Student: The target is a phage tail assembly chaperone family protein, TAC, from Burkholderiales.

Target sequence: MTMDLKELQAQGGFVDDKPVKESVTWTRGDGEKISFDVHVVRQPFGVVDEVLKTTDGRSQSARMISNCIRLGKEGKDRLTYEQAFVLDPTLAFSLIAAINRVNAKKSTPPTSSGVS

Starting minibinder sequence: DMTLKELREKMRSMDPDELLAFYPEAEKIIAEGAHKEPLEDALDAFYELQNLVADIYKKIQEQ

Folding the sequences together gives this model.
Amino acid sequence: MTMDLKELQAQGGFVDDKPVKESVTWTRGDGEKISFDVHVVRQPFGVVDEVLKTTDGRSQSARMISNCIRLGKEGKDRLTYEQAFVLDPTLAFSLIAAINRVNAKKSTPPTSSGVS
Amino acid sequence: DMTLKELREKMRSMDPDELLAFYPEAEKIIAEGAHKEPLEDALDAFYELQNLVADIYKKIQEQ
Repeated sequence: MTMDLKELQAQGGFVDDKPVKESVTWTRGDGEKISFDVHVVRQPFGVVDEVLKTTDGRSQSARMISNCIRLGKEGKDRLTYEQAFVLDPTLAFSLIAAINRVNAKKSTPPTSSGVS
Repeated sequence: DMTLKELREKMRSMDPDELLAFYPEAEKIIAEGAHKEPLEDALDAFYELQNLVADIYKKIQEQ
């Protein structure tokens, strides 16, 4: 097989930016359990590299939440870094667990289809 | 200068309260390691840190 850019794309070599619905359960400070769905966006190599190399005093974890989590039925609500930074820690790590579950799943290569 | 392998061994040996207090320093070590060691190793250390801490908070919620 000759690997060129077209073949690389056909084989799923580029990150699929399609959000993945993932369930989150969070126990509030009063003990009540809340279950809801989030949409998780996989991040491309360059974004992951930049987050892992954070040198400006920002939290790697809060950056990851801001980059990956989408709230709302249509996945339109994105937390800012500042909002992610002030999350309740139990919620923050429930969201991080969801991100890590999605990143552990393999992406399927995009399906080519003709336009009729 | 702690390697990412040494960081992972240290994190695994810490009790929950120690690890929670160590979390900001662990992220700093990962960031420094990401400049010196393979990115895959930094990513693995990062995921392990987060999974360990997430498990601590899950157990707190279950008390």

All structures and outcomes here are computed predictions, unconfirmed by experiment.

What does the change A54V do in the binder?

Tutor: Predicted affinity increases greatly. A54, in the binder's third helix, touches only target F93, while valine reaches target A97 too. The larger nonpolar group probably fills that space better, and the design gains despite losing hydrogen bonds from binder N51 to target N100 and from binder Q61 to the target T27 backbone. It becomes the incumbent, the best design so far and the base for further changes.

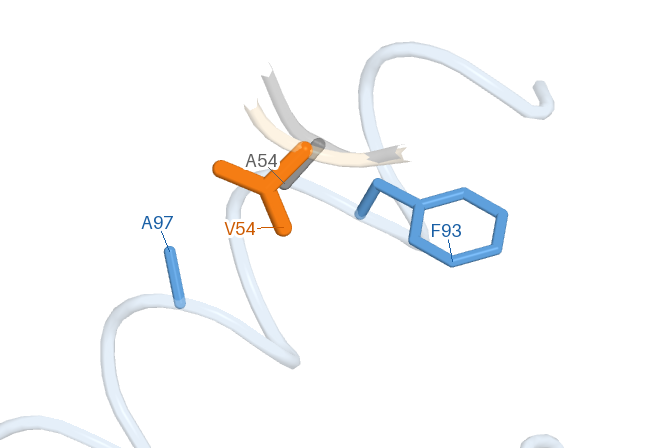
Binder change A54V beside target F93 and A97, with the old side chain gray, the new one orange and target residues blue. Here and below, any dashes link polar atoms that lie close in one sampled model; the description keeps to bonds found in a majority of the models.

Student: What about F46D with Q61R?

Tutor: The pair is computed to be strongly unfavorable. Binder F46 lies against target L52, Q60 and M64, and aspartate keeps only L52. Binder R61 adds contacts with target R28 and T90 and a salt bridge to D88. Putting a charge in place of a ring on a partly nonpolar surface may outweigh those gains, though neither change is tested alone.

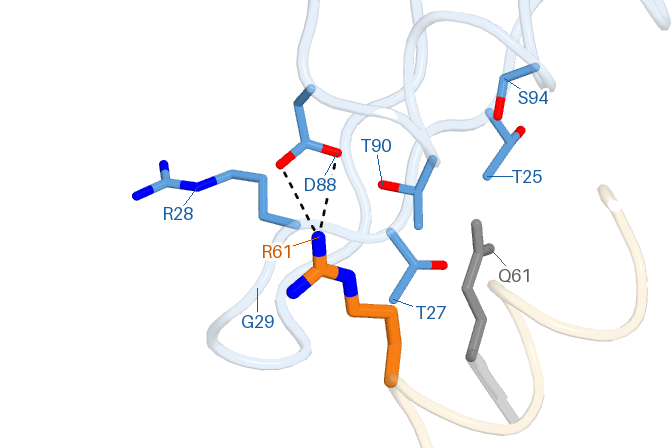
Q61R with nearby target residues, including T27, R28, D88 and T90.

Student: How do Y23S and Q50E fare together?

Tutor: They are expected to hurt badly. In the incumbent, Y23 hydrogen bonds to target S61 and rests against F93, while binder Q50 touches target M64 and I96 and hydrogen bonds to N100. The variant cannot be placed reliably, so its contacts are unknown. Removing the ring and putting a charge beside nonpolar residues are both plausible costs.

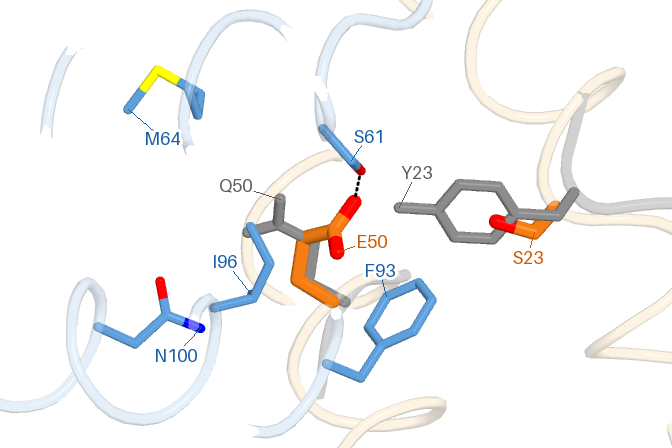
Q50E and Y23S with target S61, M64, F93, I96 and N100.

Student: And H35N, L43M and V54A?

Tutor: Predicted affinity decreases. Binder N35 still touches target K53 but lacks histidine's hydrogen bond to that residue's backbone and its contact with T55. Binder M43 adds target V48 alongside L52, while binder A54 gives up target A97. Undoing the earlier valine gain probably accounts for some of the decline.

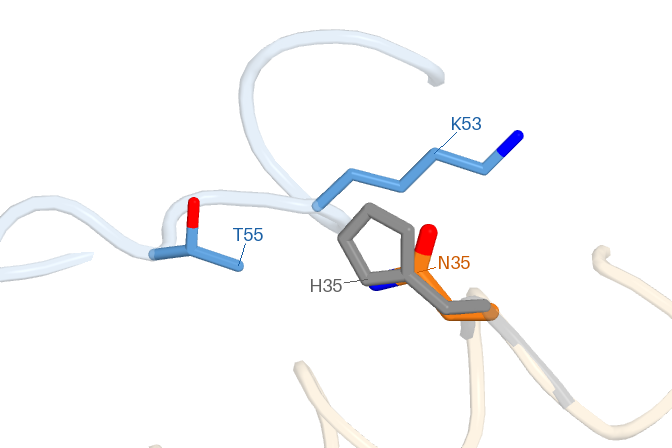
H35N next to target K53 and T55.

Student: What happens with H35W alone?

Tutor: Predicted affinity is essentially unchanged. Like histidine, tryptophan hydrogen bonds to the target K53 backbone and lies against K53 and T55. Both offer a ring with an NH group, and the extra bulk seems to add nothing. The incumbent keeps H35.

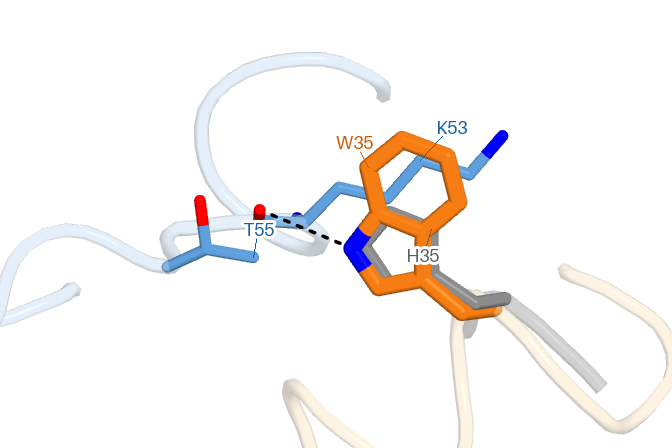
H35W next to target K53 and T55.

Student: What does E27D with L43I do?

Tutor: It brings a large decrease in predicted affinity. E27, in the binder's second helix, hydrogen bonds to target S59 and S61 and to the backbone of Q60 and S61. Aspartate merely touches Q60, suggesting that the same charge on a shorter side chain cannot reach those partners. Binder I43 adds target V48. Elsewhere, binder Q50 loses its hydrogen bond to target N100, and binder Q61 regains its bond to the target T27 backbone. The lost glutamate network is the likeliest cause.

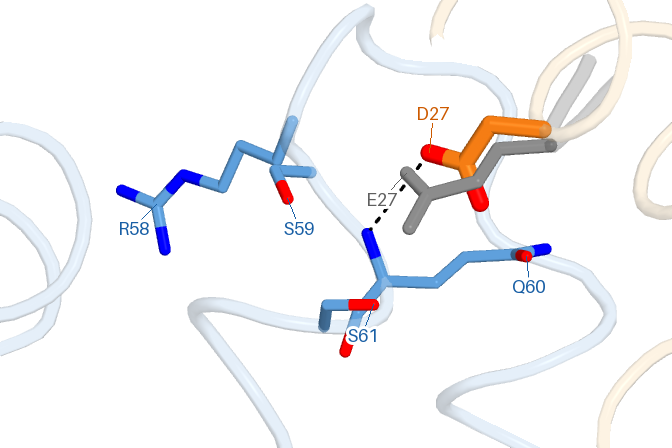
E27D beside target R58, S59, Q60 and S61.

Student: Suppose the design carries Y23R, I30V and V54R.

Tutor: That is computed to be very unfavorable. No dependable bound structure emerges, so only the old contacts offer clues. Binder Y23 and V54 both lean on target F93, where long, charged arginines may fit poorly. Binder I30 only grazes target L52 and Q60, leaving its role unclear.

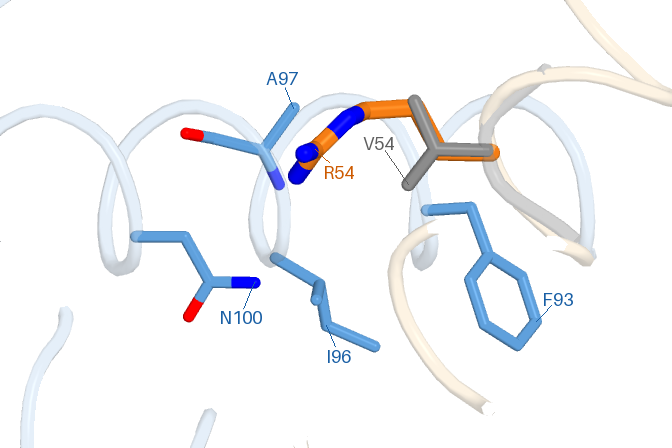
V54R, laid onto the earlier design's pose, with target F93, I96, A97 and N100.

Student: How about E27N, I30E and V54A?

Tutor: Predicted affinity decreases sharply, and the binder's position on the target becomes uncertain. Asparagine lacks the reach and charge that binder E27 brings to target S59, Q60 and S61. Binder E30 introduces a charge where isoleucine skims target L52, and alanine replaces the valine that reaches target A97. Any of these could contribute.

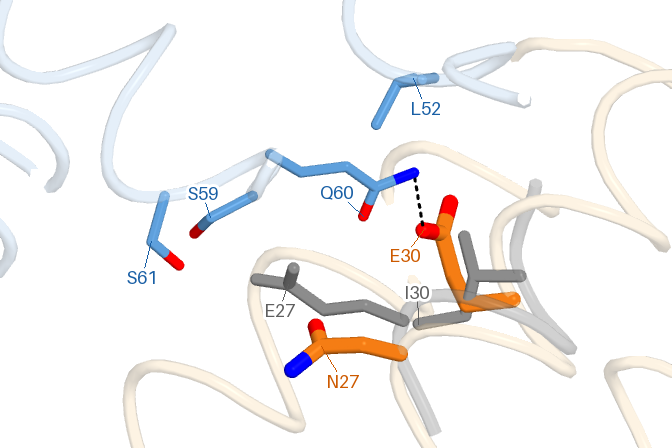
E27N and I30E with target L52, S59, Q60 and S61.

Student: What comes of L39F with V54M?

Tutor: This pair is expected to help. Binder L39 sits against target F45, D49 and L52, and phenylalanine keeps those while adding V48. Binder M54 touches target F93 and A97, just as valine does. Fuller coverage of a largely nonpolar helix face is a reasonable explanation, but the credit cannot be divided. Both changes enter the incumbent.

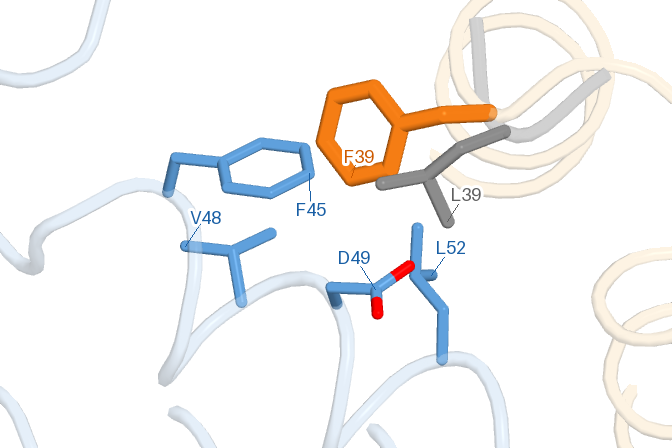
L39F against target F45, V48, D49 and L52.

Student: And F46L, V53A and M54V on that design?

Tutor: Predicted affinity increases. Binder L46 retains target L52 and Q60 but lets go of S61 and M64, while binder Q50 gains a hydrogen bond to that serine and contact with that methionine. Binder A53 still touches target F93, and binder V54 keeps target F93 and A97. Smaller side chains may let the helix settle more comfortably, though no change is isolated. The incumbent now carries F39, L46, A53 and V54.

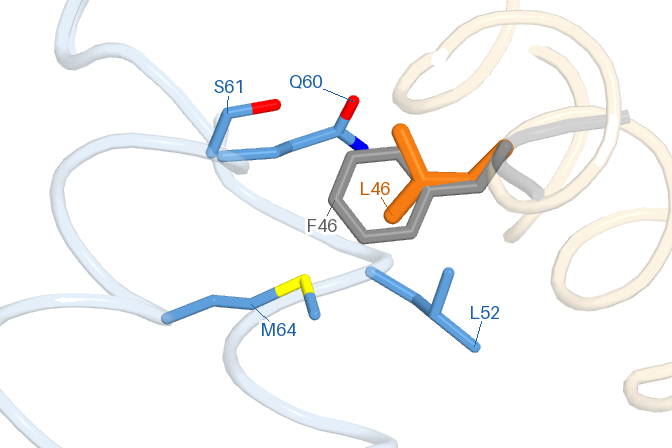
F46L among target L52, Q60, S61 and M64.

Student: What is the effect of E27K?

Tutor: It is expected to hurt severely. The binder's glutamate accepts hydrogen bonds from serine hydroxyls and backbone NH groups across target S59, Q60 and S61. Positively charged lysine cannot accept them, which probably explains why this design has no trustworthy bound arrangement.

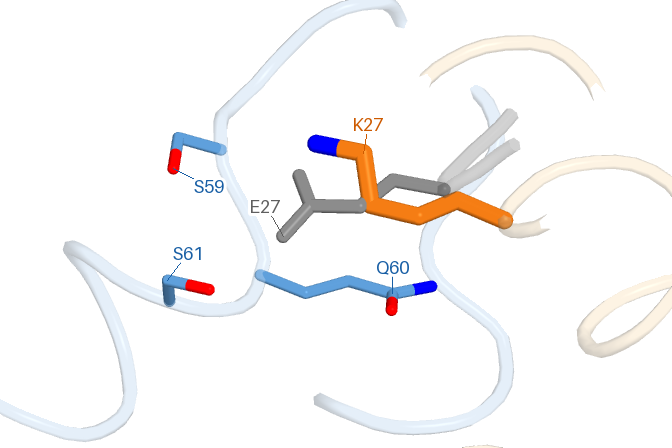
E27K with target S59, Q60 and S61.

Student: How does F39D with L46I compare?

Tutor: It is computed to be unfavorable. Binder D39 loses the ring's packing against target F45, V48, D49 and L52, and brings a negative charge close to that of D49. Binder I46 keeps target Q60 but loses L52. Repulsion and poorer nonpolar coverage may both matter.

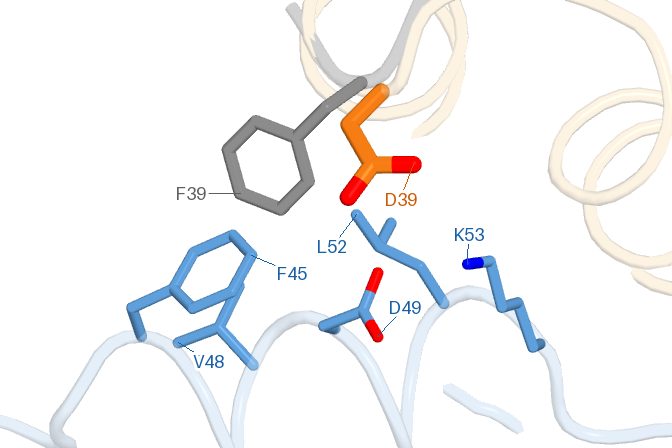
F39D near target F45, V48, D49, L52 and K53.

Student: What about E27I?

Tutor: Predicted affinity decreases steeply. The complex is too uncertain to read new contacts from. Isoleucine has no polar side-chain group, so it presumably cannot replace glutamate's hydrogen bonds to target S59, Q60 and S61.

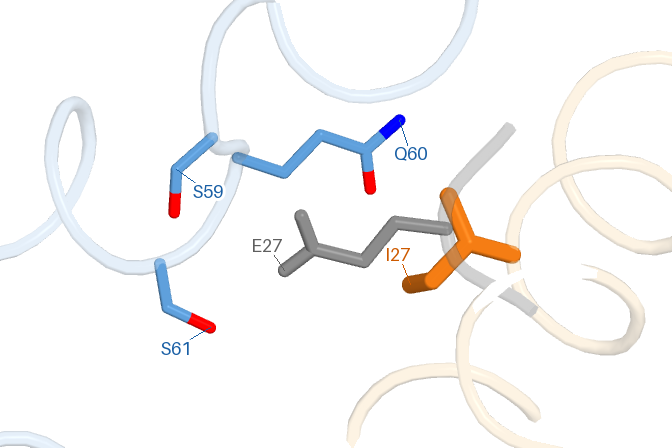
E27I with target S59, Q60 and S61.

Student: And L46R?

Tutor: That change is expected to hurt. Arginine keeps leucine's contacts with target L52 and Q60 and adds hydrogen bonds to Q60 and S61. Other contacts appear too, including binder N51 with target N100. However, binder E27 loses target S59, and binder Y23 no longer nestles against target S61. Arginine may disturb its neighbors, so new hydrogen bonds need not mean a net gain.

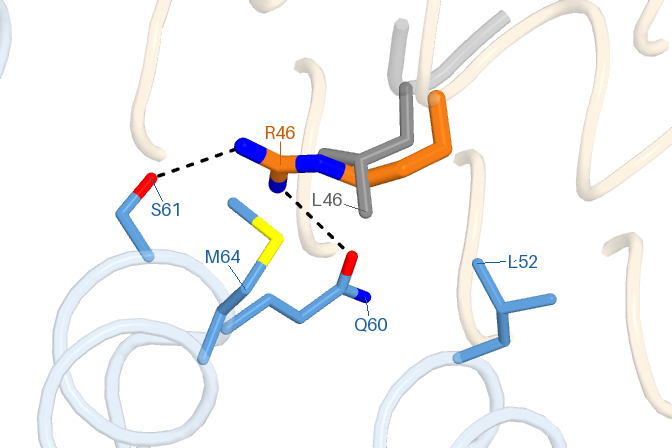
L46R among target L52, Q60, S61 and M64.

Student: Where does E27S leave the design?

Tutor: It is computed to be highly unfavorable. Serine only brushes target Q60 and seems too short to make glutamate's hydrogen bonds. Binder H35 also loses its bond to the target K53 backbone and its contact with T55, and binder Y23 loses packing against target S61. New contacts from binder A31 and A42 evidently do not compensate.

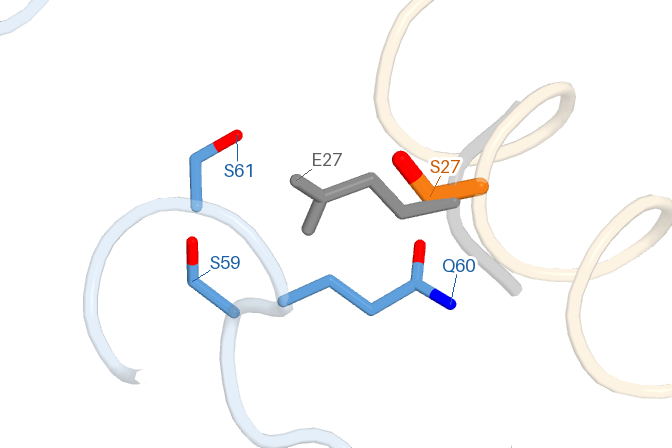
E27S with target S59, Q60 and S61.

Student: What if H35K and L46K come together?

Tutor: There is a large decrease in predicted affinity. Binder K35 touches target K53 but loses the backbone hydrogen bond and T55. Binder K46 keeps leucine's contacts and hydrogen bonds to target Q60. Yet, as with arginine, binder E27 loses target S59 and binder Y23 loses packing against target S61. The repetition suggests that a long, positive side chain at 46 unsettles this region, although H35K may share the blame.

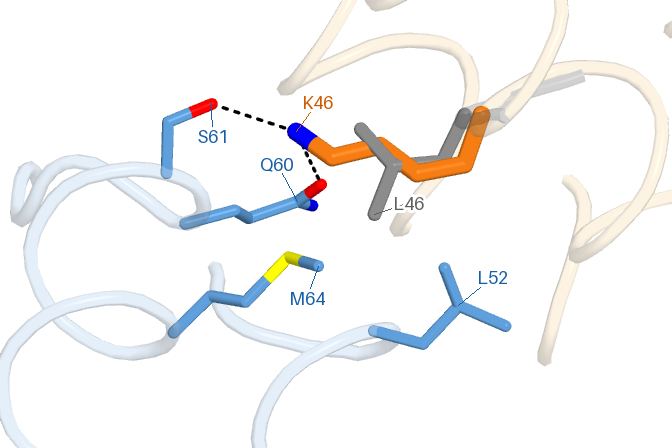
L46K among target L52, Q60, S61 and M64.

Student: How do Y23V, E27H and F39M fare?

Tutor: Together they are expected to hurt a great deal. Binder V23 has no lasting contact with the target, whereas tyrosine reaches S61 and F93. Binder H27 touches target Q60 and hydrogen bonds to S61, but misses S59 and the backbone. Binder M39 meets the same target residues as phenylalanine, so the other two changes are the likelier causes.

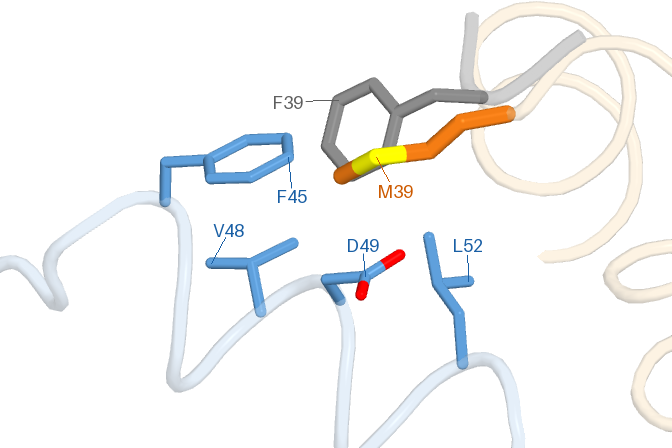
F39M against target F45, V48, D49 and L52.

Student: What about I30N, H35Y and Y57T?

Tutor: Predicted affinity decreases greatly. Binder Y57 spans target P89, T90 and F93, while threonine reaches only F93. Binder Y35 preserves histidine's contacts, and binder N30, like isoleucine, hardly meets the target. The missing ring at 57 is the visible loss, though a polar residue at 30 might also weaken the binder's own packing.

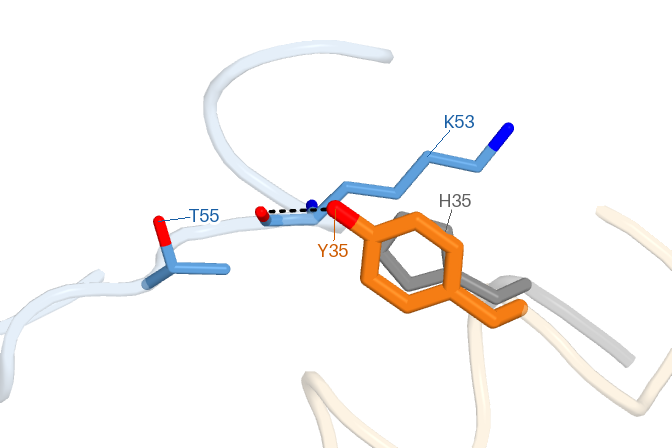
H35Y next to target K53 and T55.

Student: And F39L with L43Q?

Tutor: The pair is computed to be about neutral, and the incumbent stays. Binder L39 gives up target V48 but holds F45, D49 and L52, and binder Q43 touches target L52 as leucine does. Unless the changes offset each other, position 39 does not seem to require a ring, which cautions against crediting the earlier gain to L39F alone.

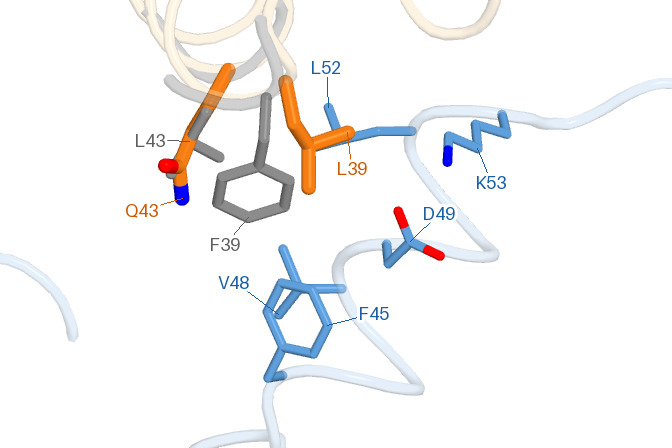
F39L and L43Q with target F45, V48, D49, L52 and K53.

Student: Which design is best overall?

Tutor: It is the incumbent carrying L39F, F46L, V53A and A54V relative to the start. Its predicted affinity is much higher than the starting design's, and its interface is modelled with confidence.

Final sequence: DMTLKELREKMRSMDPDELLAFYPEAEKIIAEGAHKEPFEDALDALYELQNLAVDIYKKIQEQ

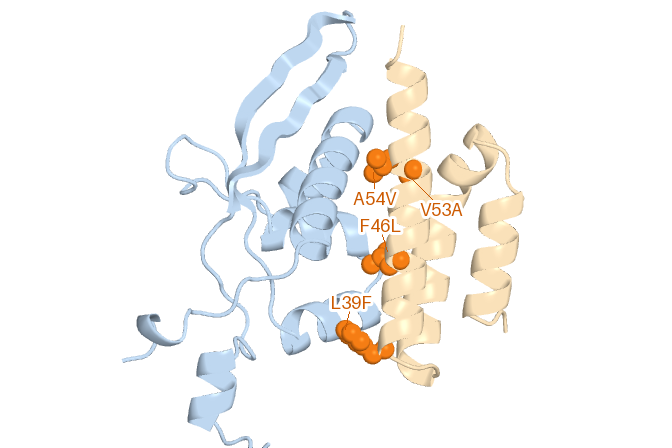
The whole final complex, with the target pale blue, the binder pale orange and side chains that differ from the start as orange spheres.

Student: So what does this target want from a binder?

Tutor: The predictions favor a precise polar anchor with nonpolar packing on either side. The anchor is glutamate at binder position 27, hydrogen bonding across target S59, Q60 and S61. Lysine, isoleucine and serine are each very costly alone, and designs containing aspartate, asparagine or histidine there also fare poorly.

Around target F93, the predictions favor a medium nonpolar side chain at binder 54 that also reaches target A97. Valine has the clearest support, and methionine makes the same contacts. Alanine suffices at binder 53. The tyrosines at binder 23 and 57 and the glutamine at 50 look worth keeping, although that evidence comes from combined changes.

Around target L52, they favor a nonpolar residue such as phenylalanine or leucine at binder 39, and leucine at 46. Histidine or tryptophan serves at binder 35, bonding to the target K53 backbone, while binder 43 appears to tolerate glutamine as well as leucine.

They argue against shrinking binder 54 to alanine, putting an acid at binder 39 beside target D49, and placing a charge at binder 46, even one that makes hydrogen bonds of its own.